Designing a minibinder for ribosomal protein uL23

The starting design is a helical minibinder of 86 residues that lies with its second helix across large ribosomal subunit protein uL23 from Symbiobacterium thermophilum. All structures and outcomes here are computed predictions, and real binding may differ.

Target sequence: MEARDIILKPLITEKSVAKMSEGKYAFKVRLDANKTQIKQAIEEIFGVTVVRVNTMRVRGKLRRQGKYIGRRSDWKKAIVQLKEGDSIKVFEGL

Starting design: MEGLSRRERRRARRIVKRRLRYILRKIKQAPDEAQFFFSIVMAYGLTGDRRMLREVAKEMREDLEPEIAALLEEAARLFLELHELQ

Modelled complex:
Amino acid sequence: MEARDIILKPLITEKSVAKMSEGKYAFKVRLDANKTQIKQAIEEIFGVTVVRVNTMRVRGKLRRQGKYIGRRSDWKKAIVQLKEGDSIKVFEGL
Amino acid sequence: MEGLSRRERRRARRIVKRRLRYILRKIKQAPDEAQFFFSIVMAYGLTGDRRMLREVAKEMREDLEPEIAALLEEAARLFLELHELQ
């Protein structure tokens, strides 16, 4: 299992930013990822400890591209709870 | 051509790391979203995951200012170069 091949982007909204003070972070992840894979991927990418993962499937929106209409692919939203005292930090150096 | 000596690889890595440090300084002045993306492209680039780098690039172009997205895409390529120079 390649845990790191799962995380697509952070989800940054006013709501998700407010929850960061509680140690909760939201990500767009691959639809086929399970909670264990997501936990491992976040821990590897960001160097943190994850104590809980909650997921939900998000329905792709309809989009128009010229004369064609199609639905965007479904994706998975993950909300991870970090261990007390951990945060996702800006890099200090390379 | 992949005929680089061990010394040449070390020098190439140093040049790539210097450019990455410059990019990171610029990204640290950008909103936190860009900084999260930097960590993601580093992880995928250093492991040679070209498929995931392409997927993440789509998200960066959609979410970030073009100038910032371009810096992160360059960082992705540079991390991939580091992977290849191992």

The binder's helix 2 covers a largely nonpolar surface that includes target Pro10, Phe46 and Ile88, and ends beside target Arg4 and Asp5. Helix 1 meets the target's tail, from Val90 to Leu94, while helix 3 turns acidic side chains toward target Lys9 and Lys28. Each trial is built on and compared with the current lead, initially the starting design.

1. What do K28R and E59D do together? Result: Predicted binding is much weaker. In the current lead, binder Lys28 hydrogen-bonds to the backbone of target Phe91, and binder Glu59 forms salt bridges with target Lys9 and Lys28. The variant cannot be placed reliably. Both charges are conserved, so side-chain length or shape may matter.

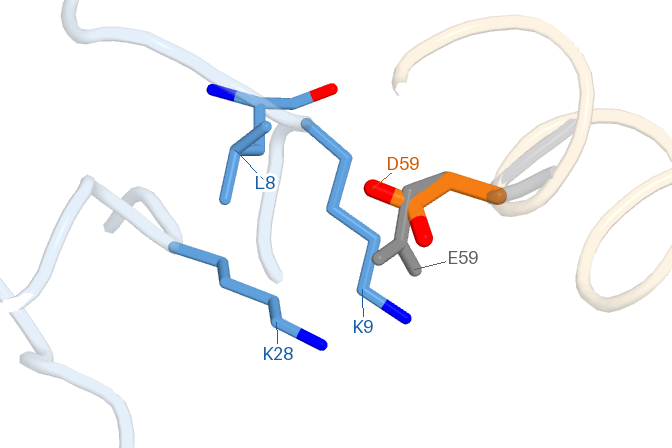
E59D on the earlier pose near target Leu8, Lys9 and Lys28, with the old side chain gray, the new one orange and target residues blue. These views use one predicted model apiece and draw its polar contacts as dashes; the description keeps to bonds found in a majority of the models.

2. How does T47R fare? Result: It is predicted to be very damaging. Binder Thr47, near the end of helix 2, hydrogen-bonds to target Arg4. Arginine may sacrifice that bond and bring like charges together, though the variant has no dependable pose to confirm this.

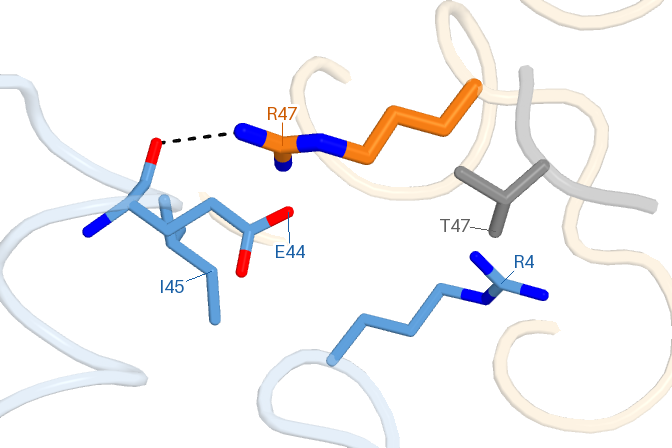
T47R beside target Arg4, Glu44 and Ile45.

3. What happens with F36M? Result: The variant is expected to be a much weaker binder. Binder Phe36 in helix 2 sits among target Pro10, Ile12, Met20, Tyr25 and Ile88. With methionine the docking becomes uncertain, suggesting that this particular design relies on the ring's broad contact.

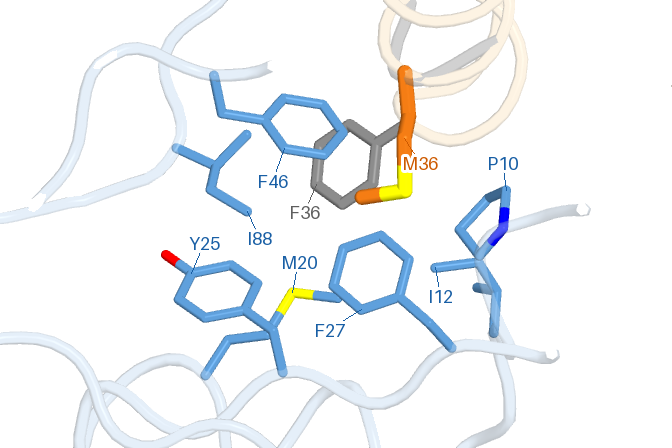
F36M on the earlier pose, among target Pro10, Ile12, Met20, Tyr25 and Ile88.

4. What follows from combining R21G, E59Q and D63K? Result: This design is predicted to bind far worse. Binder Arg21 rests against target Leu94, while binder Glu59 and Asp63 both pair with target Lys9. No convincing complex emerges for the variant. Glycine may loosen helix 1, and helix 3 probably loses its attraction to the target's lysines.

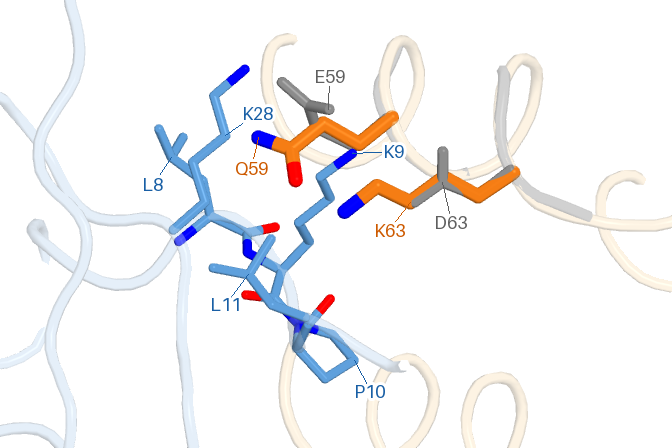
E59Q and D63K on the earlier pose, facing target Lys9 and Lys28.

5. How do S39N, M42A and T47R affect the design? Result: Predicted binding is much stronger, and this becomes the current lead. Binder Asn39 keeps serine's contact with target Phe46, reaches target Phe91 and hydrogen-bonds to the backbone of target Lys89. Binder Ala42 still touches target Phe91, now joined by binder Phe79. Binder Arg47 trades the hydrogen bond to target Arg4 for a salt bridge with target Asp5. Since T47R fares poorly alone, the gain probably needs one or both of its companions.

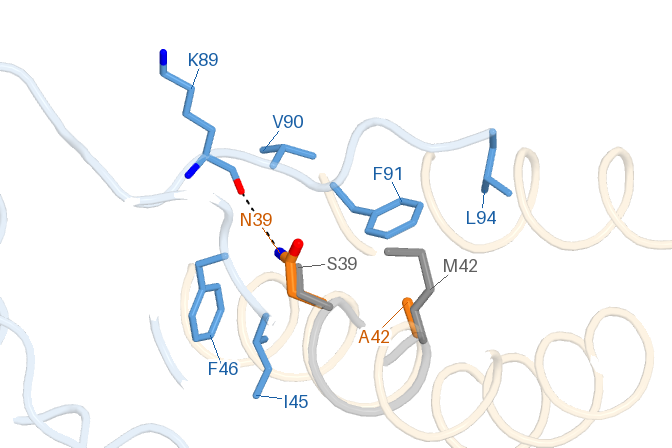
S39N and M42A near target Phe46, Lys89 and Phe91.

6. What is the effect of F37N, Y44Q and R47H? Result: The set is predicted to be severely damaging. Binder Phe37 lies against target Lys9 and Pro10, binder Tyr44 hydrogen-bonds to the target backbone at Arg4 and Ile7, and binder Arg47 pairs with target Asp5. The variant's placement is unclear, perhaps because helix 2 gives up two large rings and a full charge.

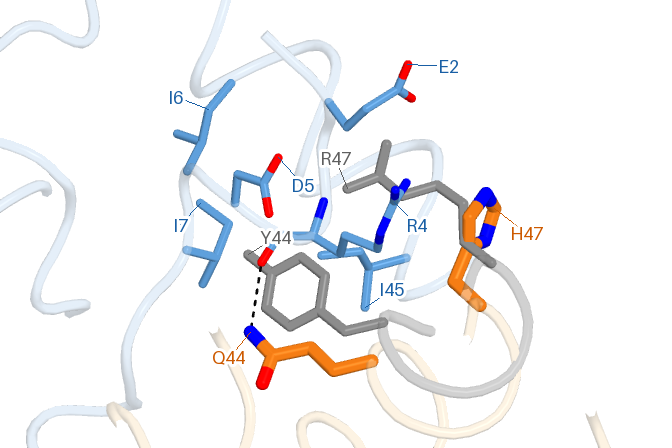
Y44Q and R47H beside target Arg4, Asp5 and Ile7.

7. What does L20Y do? Result: The variant is predicted to bind better and becomes the current lead. Binder Tyr20 in helix 1 preserves leucine's contact with target Leu94 and adds a hydrogen bond to the backbone of target Phe91. A ring with a polar tip seems to suit this tail. Nearby, binder Lys28 gains a salt bridge with target Glu92, while binder Arg21 leaves target Leu94.

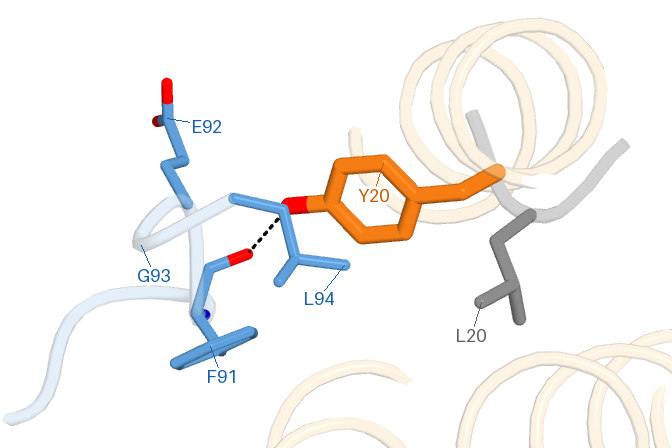
L20Y alongside target Phe91, Glu92 and Leu94.

8. How does the pair A42L and R47D fare? Result: A much weaker binder is expected, with no reliable pose. Binder Ala42 adjoins target Phe91, where a branched leucine might crowd the fit. Binder Arg47 lies near target Arg4, so aspartate looks attractive by charge, but the paired change hides its individual effect.

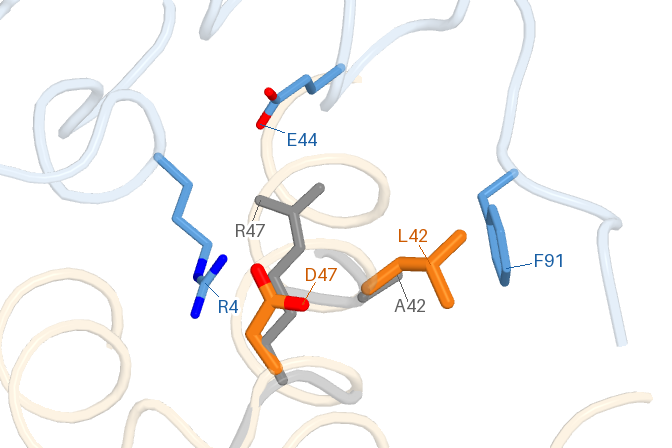
R47D and A42L on the earlier pose, with target Arg4, Glu44 and Phe91.

9. What happens when D32L accompanies F36M? Result: Predicted binding is stronger, and both mutations enter the current lead. Binder Asp32 only grazes target Met20, whereas Leu32 settles against it. Binder Met36 keeps target Pro10 and Ile88 but exchanges Ile12, Met20 and Tyr25 for Phe27 and Phe46. Leucine may cover surface that the ring vacates, although the intervening mutations could also explain the contrast with trial 3.

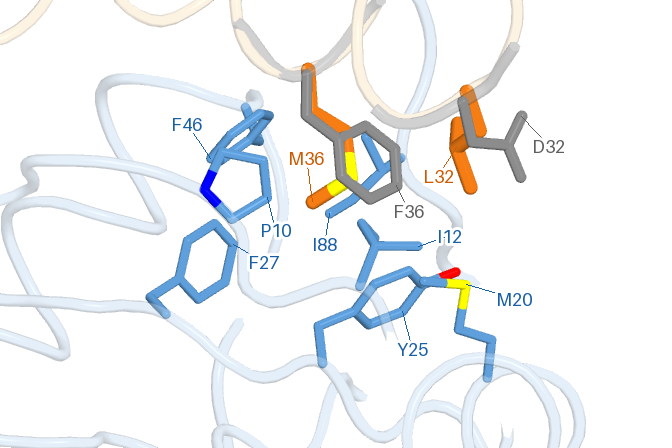
F36M and D32L among target Pro10, Met20, Phe27, Phe46 and Ile88.

10. What comes of E59R with D63K? Result: The variant is predicted to bind far worse. Binder Glu59 and Asp63 form salt bridges with target Lys9, and Glu59 also reaches target Lys28. Reversing both charges probably turns attraction into repulsion, and no clear binding position remains.

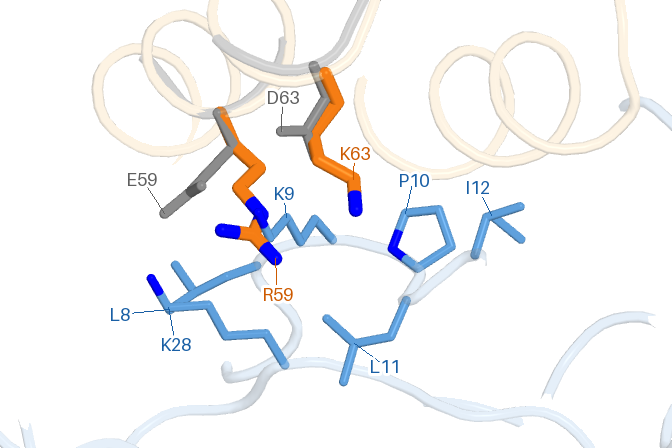
E59R and D63K on the earlier pose, opposite target Lys9 and Lys28.

11. How does A42M compare? Result: It is predicted to be tolerated, with little change, and the current lead keeps alanine. Binder Ala42 touches target Phe91, while Met42 makes no consistent target contact. Binder Leu24, Lys28 and Gln35 now meet that ring, perhaps offsetting contacts lost along the target's tail.

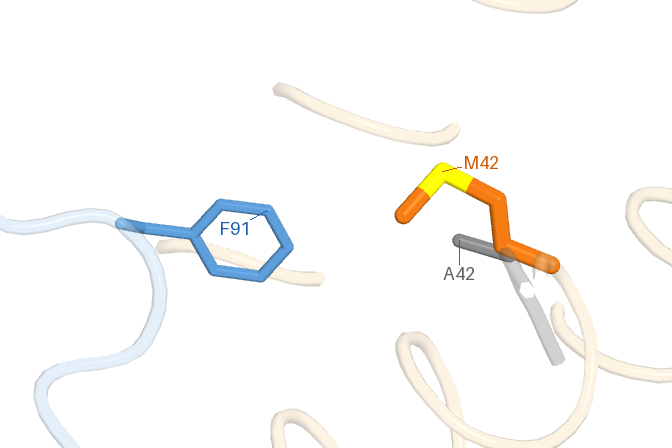
A42M with target Phe91.

12. What do L32W, M36L and N39M do together? Result: Predicted binding is much weaker. The binder shifts, and its Trp32 reaches target Ile88 and Val90 as well as Met20. Binder Leu36, however, loses target Phe27, and binder Met39 lacks asparagine's hydrogen bonds to the backbone of target Lys89 and Phe91. Added nonpolar bulk apparently cannot make up for these changes.

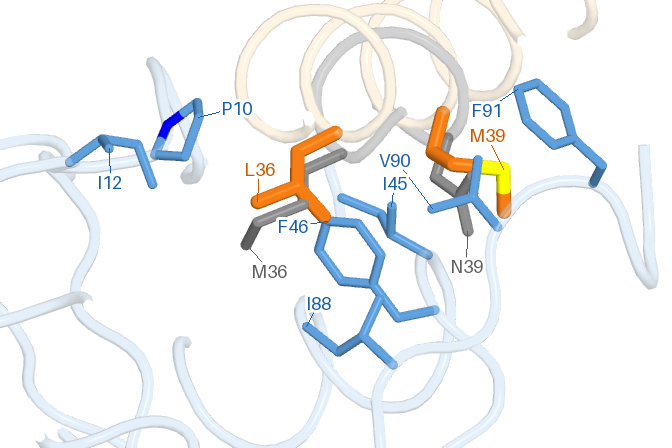
N39M and M36L near target Pro10, Phe46, Ile88, Val90 and Phe91.

13. What is the outcome of K28N with E59D? Result: The design is expected to be a weaker binder. Binder Asn28 gives up lysine's salt bridge with target Glu92 and only brushes target Val90. Binder Asp59 still touches target Lys9 but loses the salt bridges to it and to target Lys28. Shorter reach plausibly costs something at both sites.

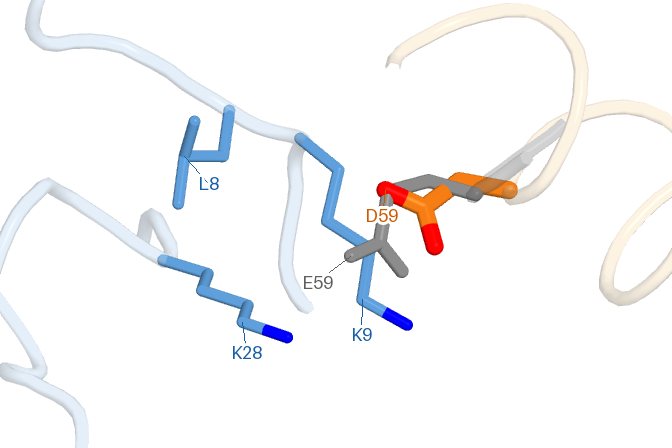
E59D beside target Leu8, Lys9 and Lys28.

14. How do F37W, N39Y and Y44V fare? Result: Together they are predicted to be highly damaging. Binder Phe37 covers target Lys9 and Pro10, while binder Asn39 and Tyr44 hydrogen-bond to the target backbone. The new contacts are uncertain, but the larger rings may crowd the interface, and valine has no hydroxyl to offer target Ile7.

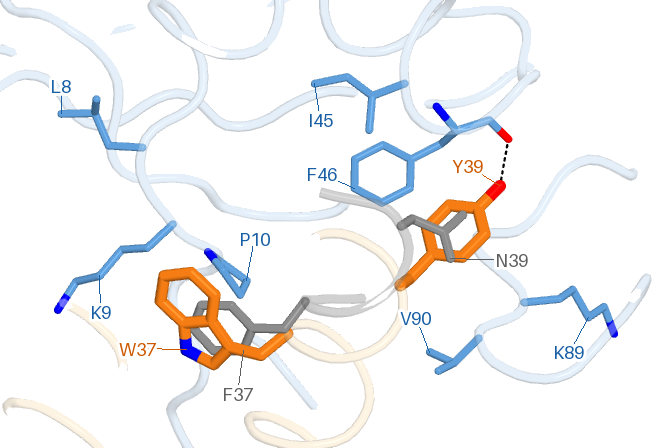
N39Y and F37W near target Lys9, Pro10, Phe46 and Lys89.

15. What follows from M52D? Result: This variant is predicted to bind much worse. Binder Met52 in helix 3 rests against target Asp5. Aspartate would replace that packing with a negative charge facing another, a likely reason that no trustworthy pose appears.

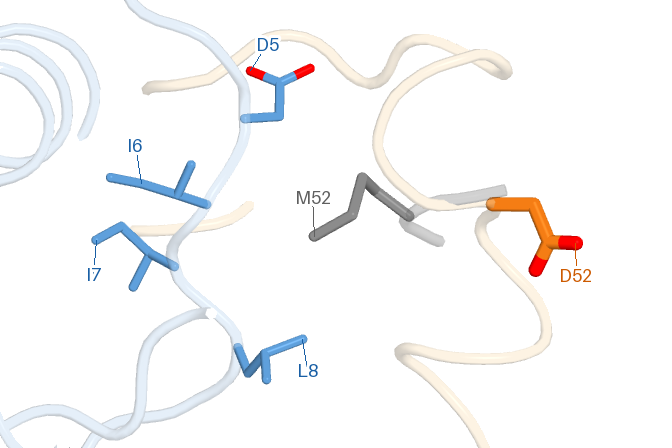
M52D on the earlier pose, by target Asp5, Ile6, Ile7 and Leu8.

16. What happens with E33I and M36Y? Result: Predicted binding is far weaker, and the variant's position is unresolved. Binder Glu33 touches target Ile12, and binder Met36 fits among target Pro10, Phe27, Phe46 and Ile88. Earlier leads accommodate phenylalanine there, so burying a hydroxyl may be the difficulty, though E33I could also be responsible.

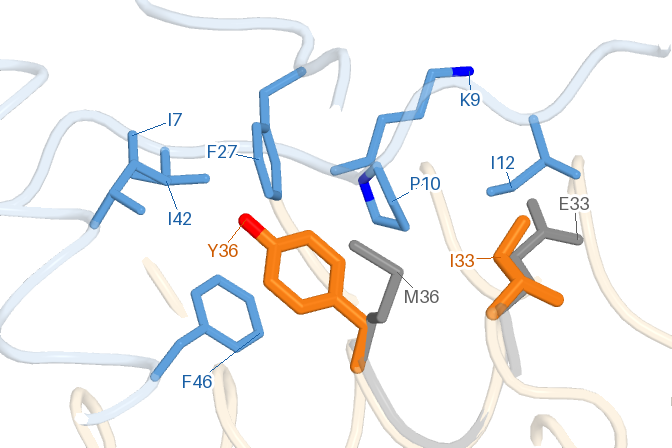
M36Y and E33I on the earlier pose, with target Pro10, Ile12, Phe27 and Phe46.

17. What do L24Y and F37L change? Result: Predicted binding is about the same, so the current lead stays. Binder Tyr24 retains contact with target Val90 and Glu92 and hydrogen-bonds to the latter, while binder Lys28 loses its salt bridge there, possibly an even trade. Binder Leu37 covers target Lys9 and Pro10 as phenylalanine does.

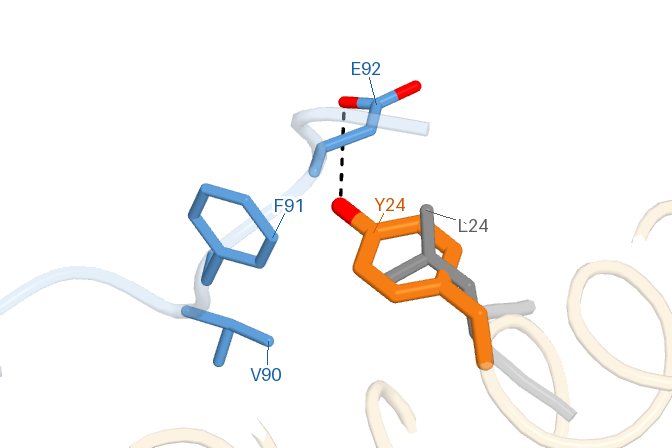
L24Y next to target Val90, Phe91 and Glu92.

18. How does Y20K combine with I40E? Result: A far weaker binder is expected. Binder Tyr20 leans on target Leu94, and binder Ile40 on target Ile7, Lys9 and Phe46. The variant yields no reliable complex, plausibly because charges suit these largely nonpolar sites poorly, even with a target lysine nearby.

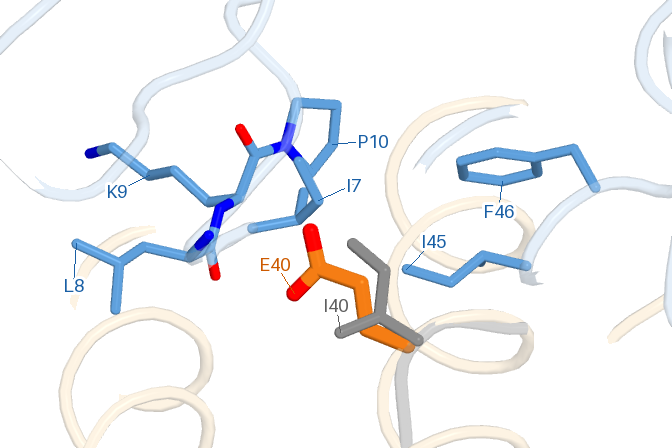
I40E on the earlier pose, among target Ile7, Lys9 and Phe46.

The best design overall comes from trial 9. It carries L20Y, D32L, F36M, S39N, M42A and T47R, and is predicted to bind far better than the start.

Final design: MEGLSRRERRRARRIVKRRYRYILRKIKQAPLEAQMFFNIVAAYGLRGDRRMLREVAKEMREDLEPEIAALLEEAARLFLELHELQ

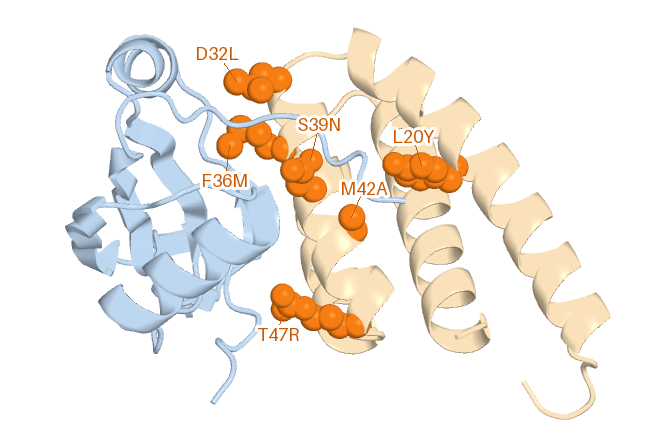
The whole final complex, with the target pale blue, the binder pale orange and side chains that differ from the start as orange spheres.

Against this target, the predictions favor a nonpolar face on helix 2: binder Leu32 on target Met20, binder Met36 and Ile40 around target Phe46, and phenylalanine or leucine at binder position 37 over target Pro10. They also favor side chains that hydrogen-bond to the target backbone, as binder Asn39 and Tyr44 do. Binder position 42 accepts alanine or methionine. Binder Met36 and Arg47 depend on their setting, since each alone is predicted to damage the starting design.

On the flanks, the predictions favor binder Tyr20 and Lys28 along the target's tail, acidic binder Glu59 and Asp63 facing the target's lysines, and an uncharged binder Met52 beside target Asp5. They disfavor aspartate at binder position 52. They also disfavor combinations that make binder positions 59 and 63 positive, shorten 28 and 59, put charges at 20 and 40, or remove the backbone hydrogen bonds made by 39 and 44.